A methionine in one of the target's helices lay within a binding site that mixed nonpolar side chains with arginines and acidic residues. The target was the hemin import ATP-binding protein HmuV from Micromonosporaceae, or possibly one domain of it, and the binder was a helical, 69-residue minibinder. All structures and outcomes were computed, with no experiment behind them.

Target sequence: MISTDNVSYLAGTRQIISQISFSVPEKHLLSIVGPNGAGKSTLLALLAGDLRPASGQVLLAGQPVHRMRPAALARQRAVMPQSTALAFGFTAAEIVRMGTEHDDPAVARQALDQVGAADLAERSFPSLSGGEQARVTLARVIAQHTPVLMLDEPTAHLDIKHQHIVLNLARSLADAGRTVIAVLHDLNLAARYSDTIAIMREGRLVTVGTPTETLVAERLSDVYDHPIGVYSHPAMSAPLCLDR

Starting binder: MKEYLRRVFERFLKQVKKVRGFKNPDAILDFILSLPDEKKYDVLRVLASNGLTANEQTVEYIKELYKAR

Predicted structure:
Amino acid sequence: MISTDNVSYLAGTRQIISQISFSVPEKHLLSIVGPNGAGKSTLLALLAGDLRPASGQVLLAGQPVHRMRPAALARQRAVMPQSTALAFGFTAAEIVRMGTEHDDPAVARQALDQVGAADLAERSFPSLSGGEQARVTLARVIAQHTPVLMLDEPTAHLDIKHQHIVLNLARSLADAGRTVIAVLHDLNLAARYSDTIAIMREGRLVTVGTPTETLVAERLSDVYDHPIGVYSHPAMSAPLCLDR
Amino acid sequence: MKEYLRRVFERFLKQVKKVRGFKNPDAILDFILSLPDEKKYDVLRVLASNGLTANEQTVEYIKELYKAR
């Protein structure tokens, strides 16, 4: 169980996050959406314990995250960051092994299979496309076997096919009992894949709820400062958001 | 085999240098490499769970581990 209690965060003198209180539903895929500059990645980093709030607190299983020892926190949540980390000089298989409990090559190969990247195992990580790197990084996160996964823009710079591969996997992990929190830009991907959507604007939490409860035309138009229509999706039970 | 772990820790500590987190990264590297295997895997797990990045949490973890030696 992850929750925030009046969390604020400052970068220097600039307030990035302003008094956010909410609970992340367990075993859900929660998407955090909102315009650029809304503080989405900062909120995710606060939830992960990577940033310390200026005020308020983040709780994980009833404990303030900032008081947890790093090894204990590492057993509870795994983070897929927005951008590539220290991956120079490693193959895809080696990157995924870093996530395994005891540097286990078999577990790493199983995780690569889950993301459809078994054929990339011996490739140098920097030689991979952005989409290939995203899938390999997700495999590393999966291999950590934590109850909570935190994905920072996991579909960024991916083509349509790979966006859906990544989100179908995130959906499957939530269906299998993991709690998944993802920062997404695309409202329609959020609507399609998420159990819960949290909408942010200017460091504040606008609303949290199901896709139907949150993706409302007047609200989205206000949040994004642009006309957005919301319709019934013709092929599935989800809202369809169209900018006009 | 254990050269892989050395490579991982070396690259992490180079990243920490960029953020000026440590004065003696070579001594810290030697210390980490001297740990029992289970402790090395704990270090690796902490780094991996944070996305293999040099951030405040990972730098502080390594500092505290080194201080407690």

The first design applied R7->K in binder helix 1, and predicted binding was essentially unchanged. Like arginine, lysine formed a salt bridge with target E94, hydrogen-bonded to the G89 backbone and lay against F90. Either long, positive side chain seemed to serve. The starting binder remained the running best.

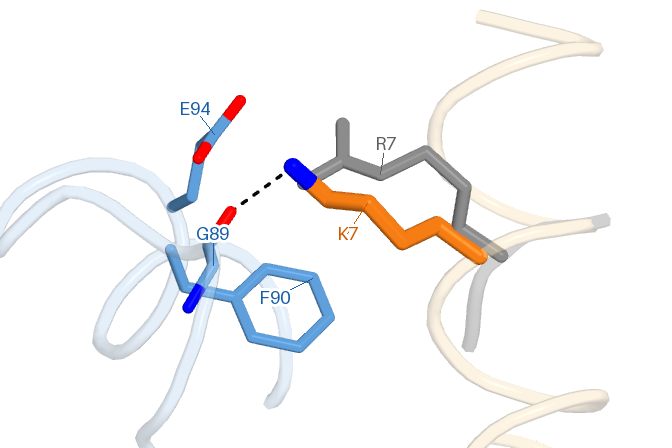
R7->K beside target G89, F90 and E94, with the old side chain gray, the new one orange and target residues blue. Here and below, any dashes link polar atoms that lie close in one sampled model; only those that persist from model to model count as bonds in the text.

Y4->K, also in helix 1, was a predicted setback. Tyrosine had touched target F90, E94, M98 and D103, with hydrogen bonds to the E94 and M98 backbones. Lysine kept F90 and paired with E94, but the pose shifted and binder R7 lost its contacts. The added positive charge may have competed with R7 for that glutamate.

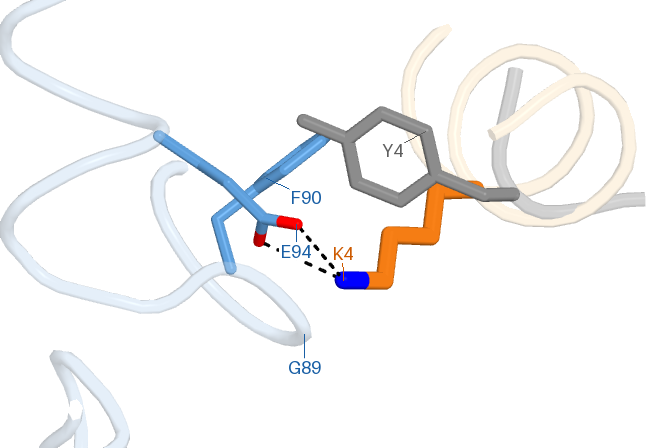
Y4->K near target G89, F90 and E94, with the old binder laid onto the new pose.

Bearing F12->P, the binder was predicted to bind far less strongly. The phenylalanine had rested on target L86, and with proline the complex could not be placed reliably. Proline lacks a backbone NH and probably disrupted helix 1, besides removing the ring.

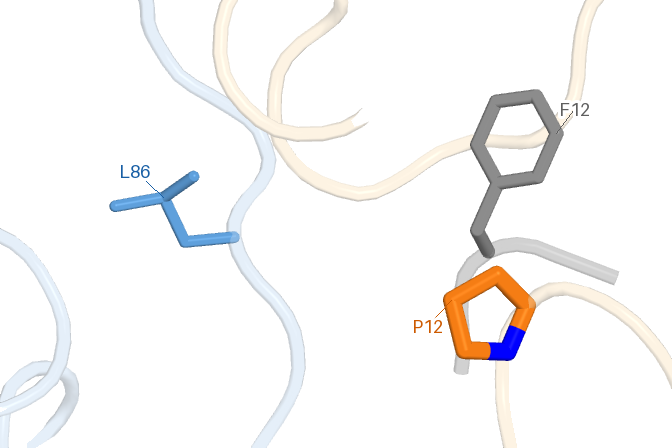
F12->P beside target L86.

With S49->F in helix 3, the modelled binder held the target far less firmly. Serine had sat against target A74, hydrogen-bonding to R77 through both side chain and backbone, and to V79 backbone to backbone. No dependable pose emerged with phenylalanine, which was probably too large for so close an approach.

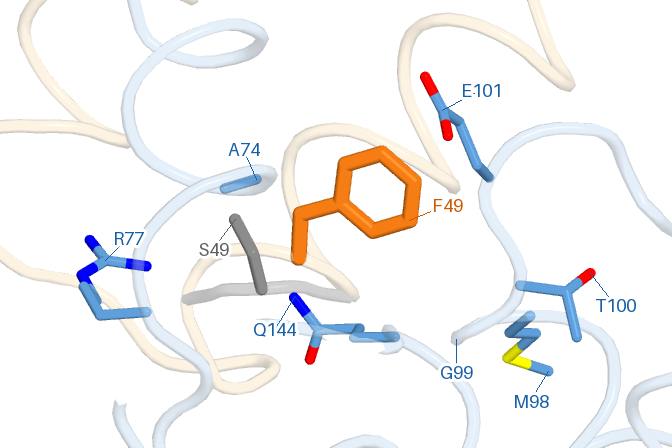
S49->F among target A74, R77, M98, G99, T100, E101 and Q144.

The next design, F12->Y, was predicted to bind more weakly than the running best. Tyrosine made no steady contact with target L86, and binder S49 lost its hydrogen bonds to target R77. The added hydroxyl may have suited this nonpolar spot poorly.

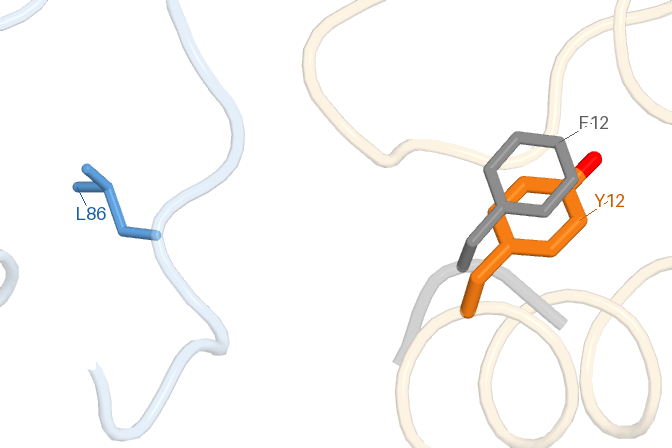
F12->Y beside target L86.

When Y41->D was applied in helix 3, predicted contact with the target weakened. The ring had covered target H102 and D103, whereas aspartate only grazed H102. It was likely too short, and its charge may have been unwelcome beside an acidic loop.

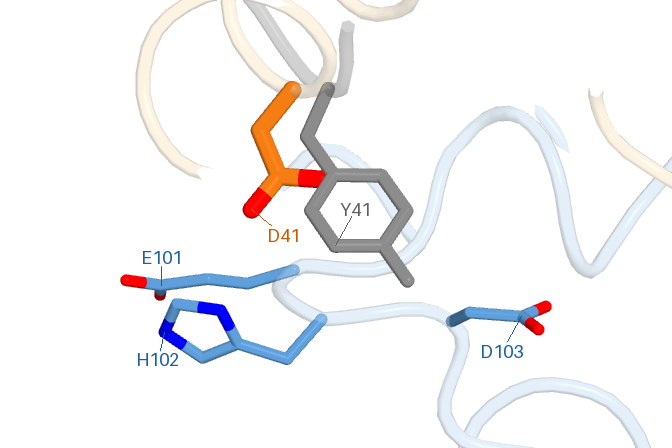
Y41->D near target E101, H102 and D103.

L52->V, in the loop after helix 3, was a likely setback. Leucine had reached target M98 and R140, but the valine design gave no trustworthy pose. The shorter side chain may have failed to fill that space.

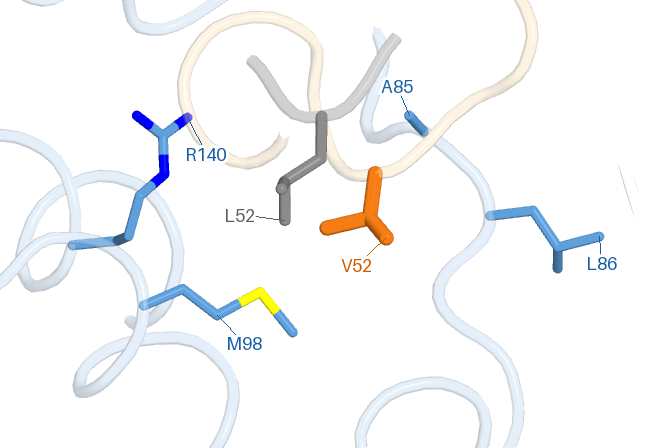
L52->V among target A85, L86, M98 and R140.

Bearing both E38->N and A48->P in helix 3, the binder was expected to bind far less strongly. E38 had only brushed target H102, while the A48 backbone had hydrogen-bonded to target R140. The new pose was uncertain. Proline could have distorted the helix, though neither swap was tested alone.

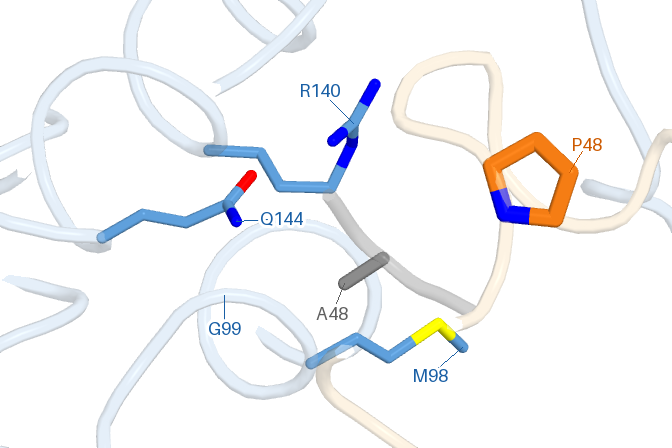
A48->P near target M98, G99, R140 and Q144, with the variant laid onto the earlier design's pose.

With G51->I, the binder held the target less firmly in the prediction. This loop glycine had skimmed target V79, P81, A85 and R140, and isoleucine left the placement unresolved. Either the gap was too narrow for it or, plausibly, the turn needed glycine's backbone freedom.

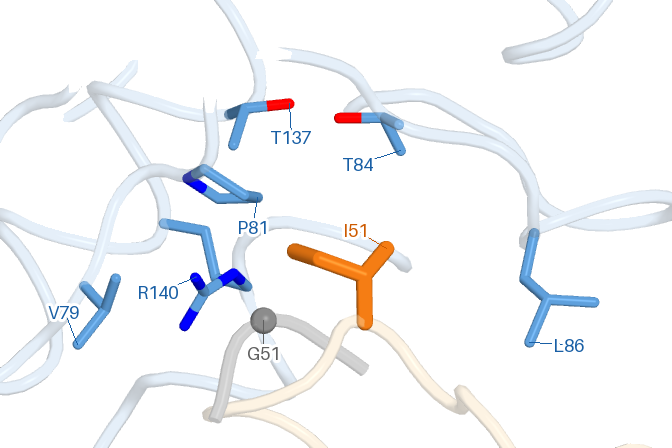
G51->I among target V79, P81, T84, L86, T137 and R140.

The Y4->L design was predicted to bind more strongly than the running best, and replaced it. Leucine gave up tyrosine's hydrogen bonds and its contacts with target M98 and D103, but kept F90 and E94 and reached R97. Binder Q57 also gained a hydrogen bond to the target G49 backbone. Set beside the lysine result, this suggested that uncharged, nonpolar packing mattered more here than hydrogen bonding.

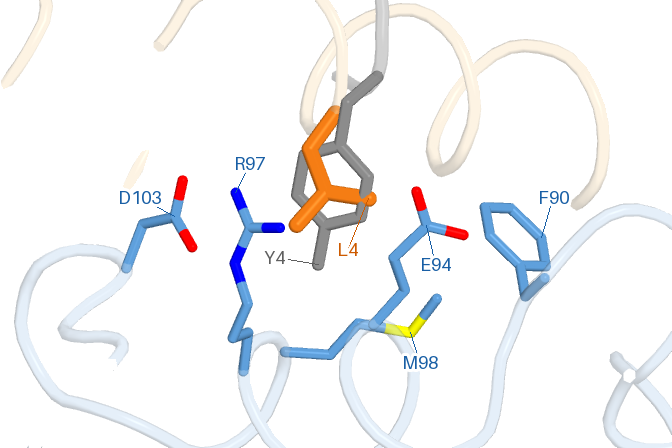
Y4->L among target F90, E94, R97, M98 and D103.

When N50->S was added at the end of helix 3, modelled binding strengthened, and this design became the running best. Asparagine had hydrogen-bonded to target R77 alone, while serine engaged both R77 and target D50. A hydroxyl can donate and accept at once, which probably suited that oppositely charged pair. Binder E56 gained a hydrogen bond to the target R52 backbone, and Q57 lost its recent one.

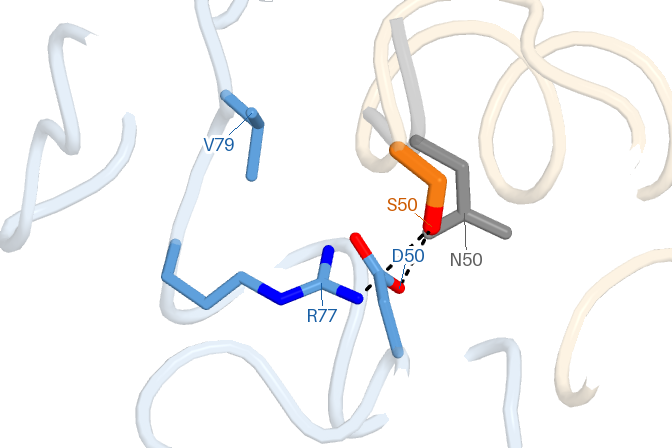
N50->S beside target D50, R77 and V79.

S49->R was predicted to be a severe setback. No credible pose replaced the serine's close fit against target A74, R77 and V79. As with phenylalanine, bulk was the likely cause, perhaps compounded by positive charge next to R77.

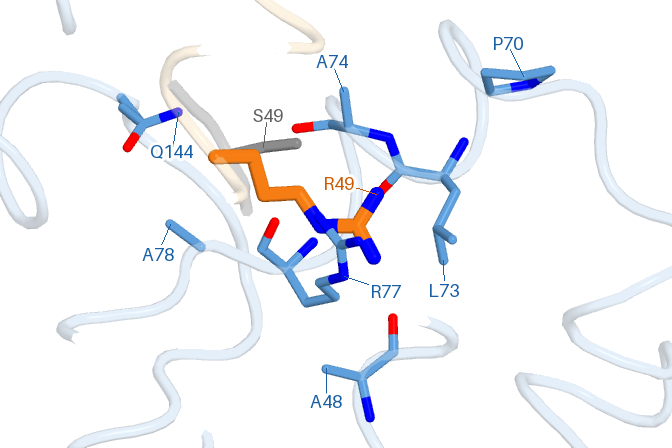
S49->R near target A48, P70, L73, A74, R77, A78 and Q144, with the variant laid onto the earlier design's pose.

Bearing V46->A in helix 3 and Y61->F in helix 4, the binder was computed to bind far less strongly. Both positions still touched target P70, but alanine no longer reached A71. Elsewhere some contacts formed and others lapsed, including binder E56's bond to target R52. Thinner nonpolar cover may have contributed, but the loss could not be assigned to either swap.

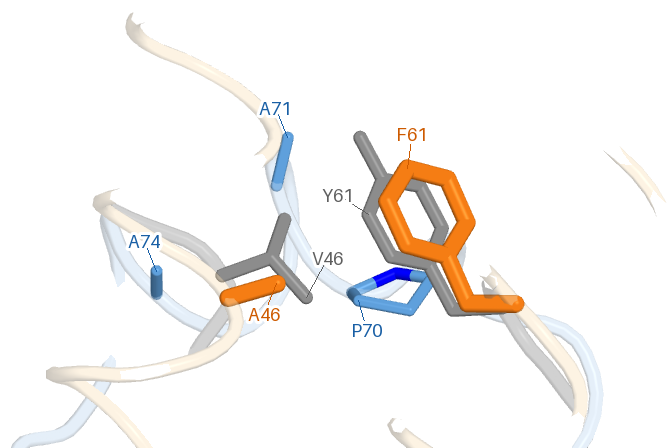
V46->A and Y61->F near target P70, A71 and A74.

With R7->H, the binder's predicted hold on the target was far less firm. Histidine still met target F90 but lost the E94 salt bridge and the G89 hydrogen bond. Shorter and mostly neutral, it apparently lacked the reach and charge that arginine and lysine shared.

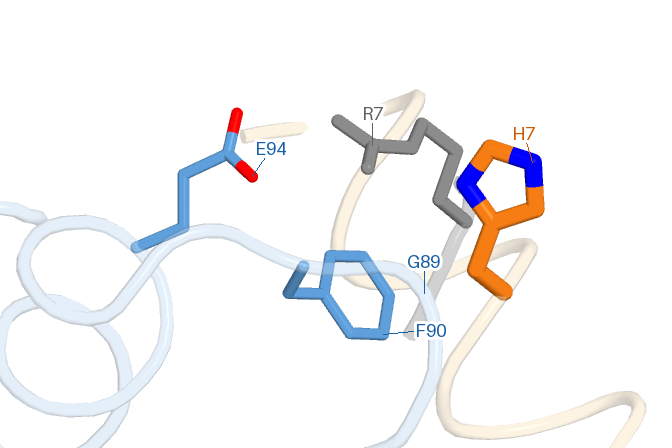
R7->H beside target G89, F90 and E94.

The design pairing Q15->M in helix 1 with D42->E in helix 3 was predicted to bind more strongly than the running best, and both swaps were kept. Glutamine had grazed target A85 and L86, and methionine grazed only L86. D42, originally salt-bridged to target R75, had by then only faint contact with it, while glutamate settled against A71. Binder E56 also gained contact with target L51. These small changes did not clearly explain the gain, and neither swap was isolated.

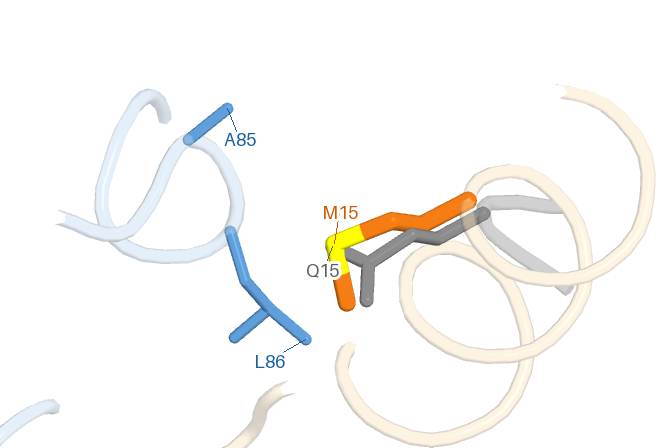
Q15->M near target A85 and L86.

When R11->A in helix 1 and S49->G were applied together, predicted binding stayed about level, and the running best stood. Alanine still touched target L86 and F90 but lost arginine's hydrogen bond to the F88 backbone. Glycine lost the A74 contact and the side-chain bond to R77, yet kept the backbone bonds to R77 and V79. Small size at position 49 thus seemed more important than the hydroxyl, although the two swaps could have offset each other.

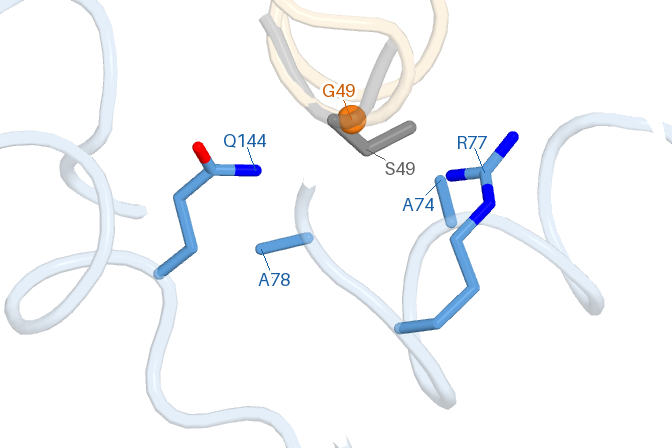
S49->G near target A74, R77, A78 and Q144.

The best design overall carried Y4->L, Q15->M, D42->E and N50->S. It was predicted to bind far better than the starting binder, with a confidently modelled interface.

Final binder: MKELLRRVFERFLKMVKKVRGFKNPDAILDFILSLPDEKKYEVLRVLASSGLTANEQTVEYIKELYKAR

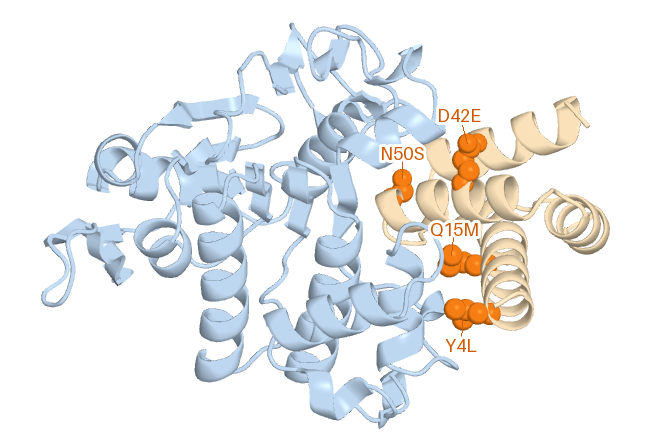
The final complex, with the target pale blue, the binder pale orange and side chains that differ from the start as orange spheres.

Against this target, the predictions favored nonpolar packing along binder helix 1, with leucine at 4 against target F90 and phenylalanine at 12 against L86. Between them, position 7 needed a long, positive side chain to reach target E94 and G89.

Around helix 3, they favored a small residue at binder position 49, with its backbone bonded to target R77 and V79, and serine at 50 linking target D50 and R77. Glycine at 51, leucine at 52 against target R140 and tyrosine at 41 against target H102 each beat the one alternative tried. Support for M15, E42, V46 and Y61 came only from paired swaps.

The predictions disfavored bulk at binder positions 49 and 51, lysine at 4, histidine at 7, tyrosine at 12, aspartate at 41, valine at 52 and proline within the contacting helices.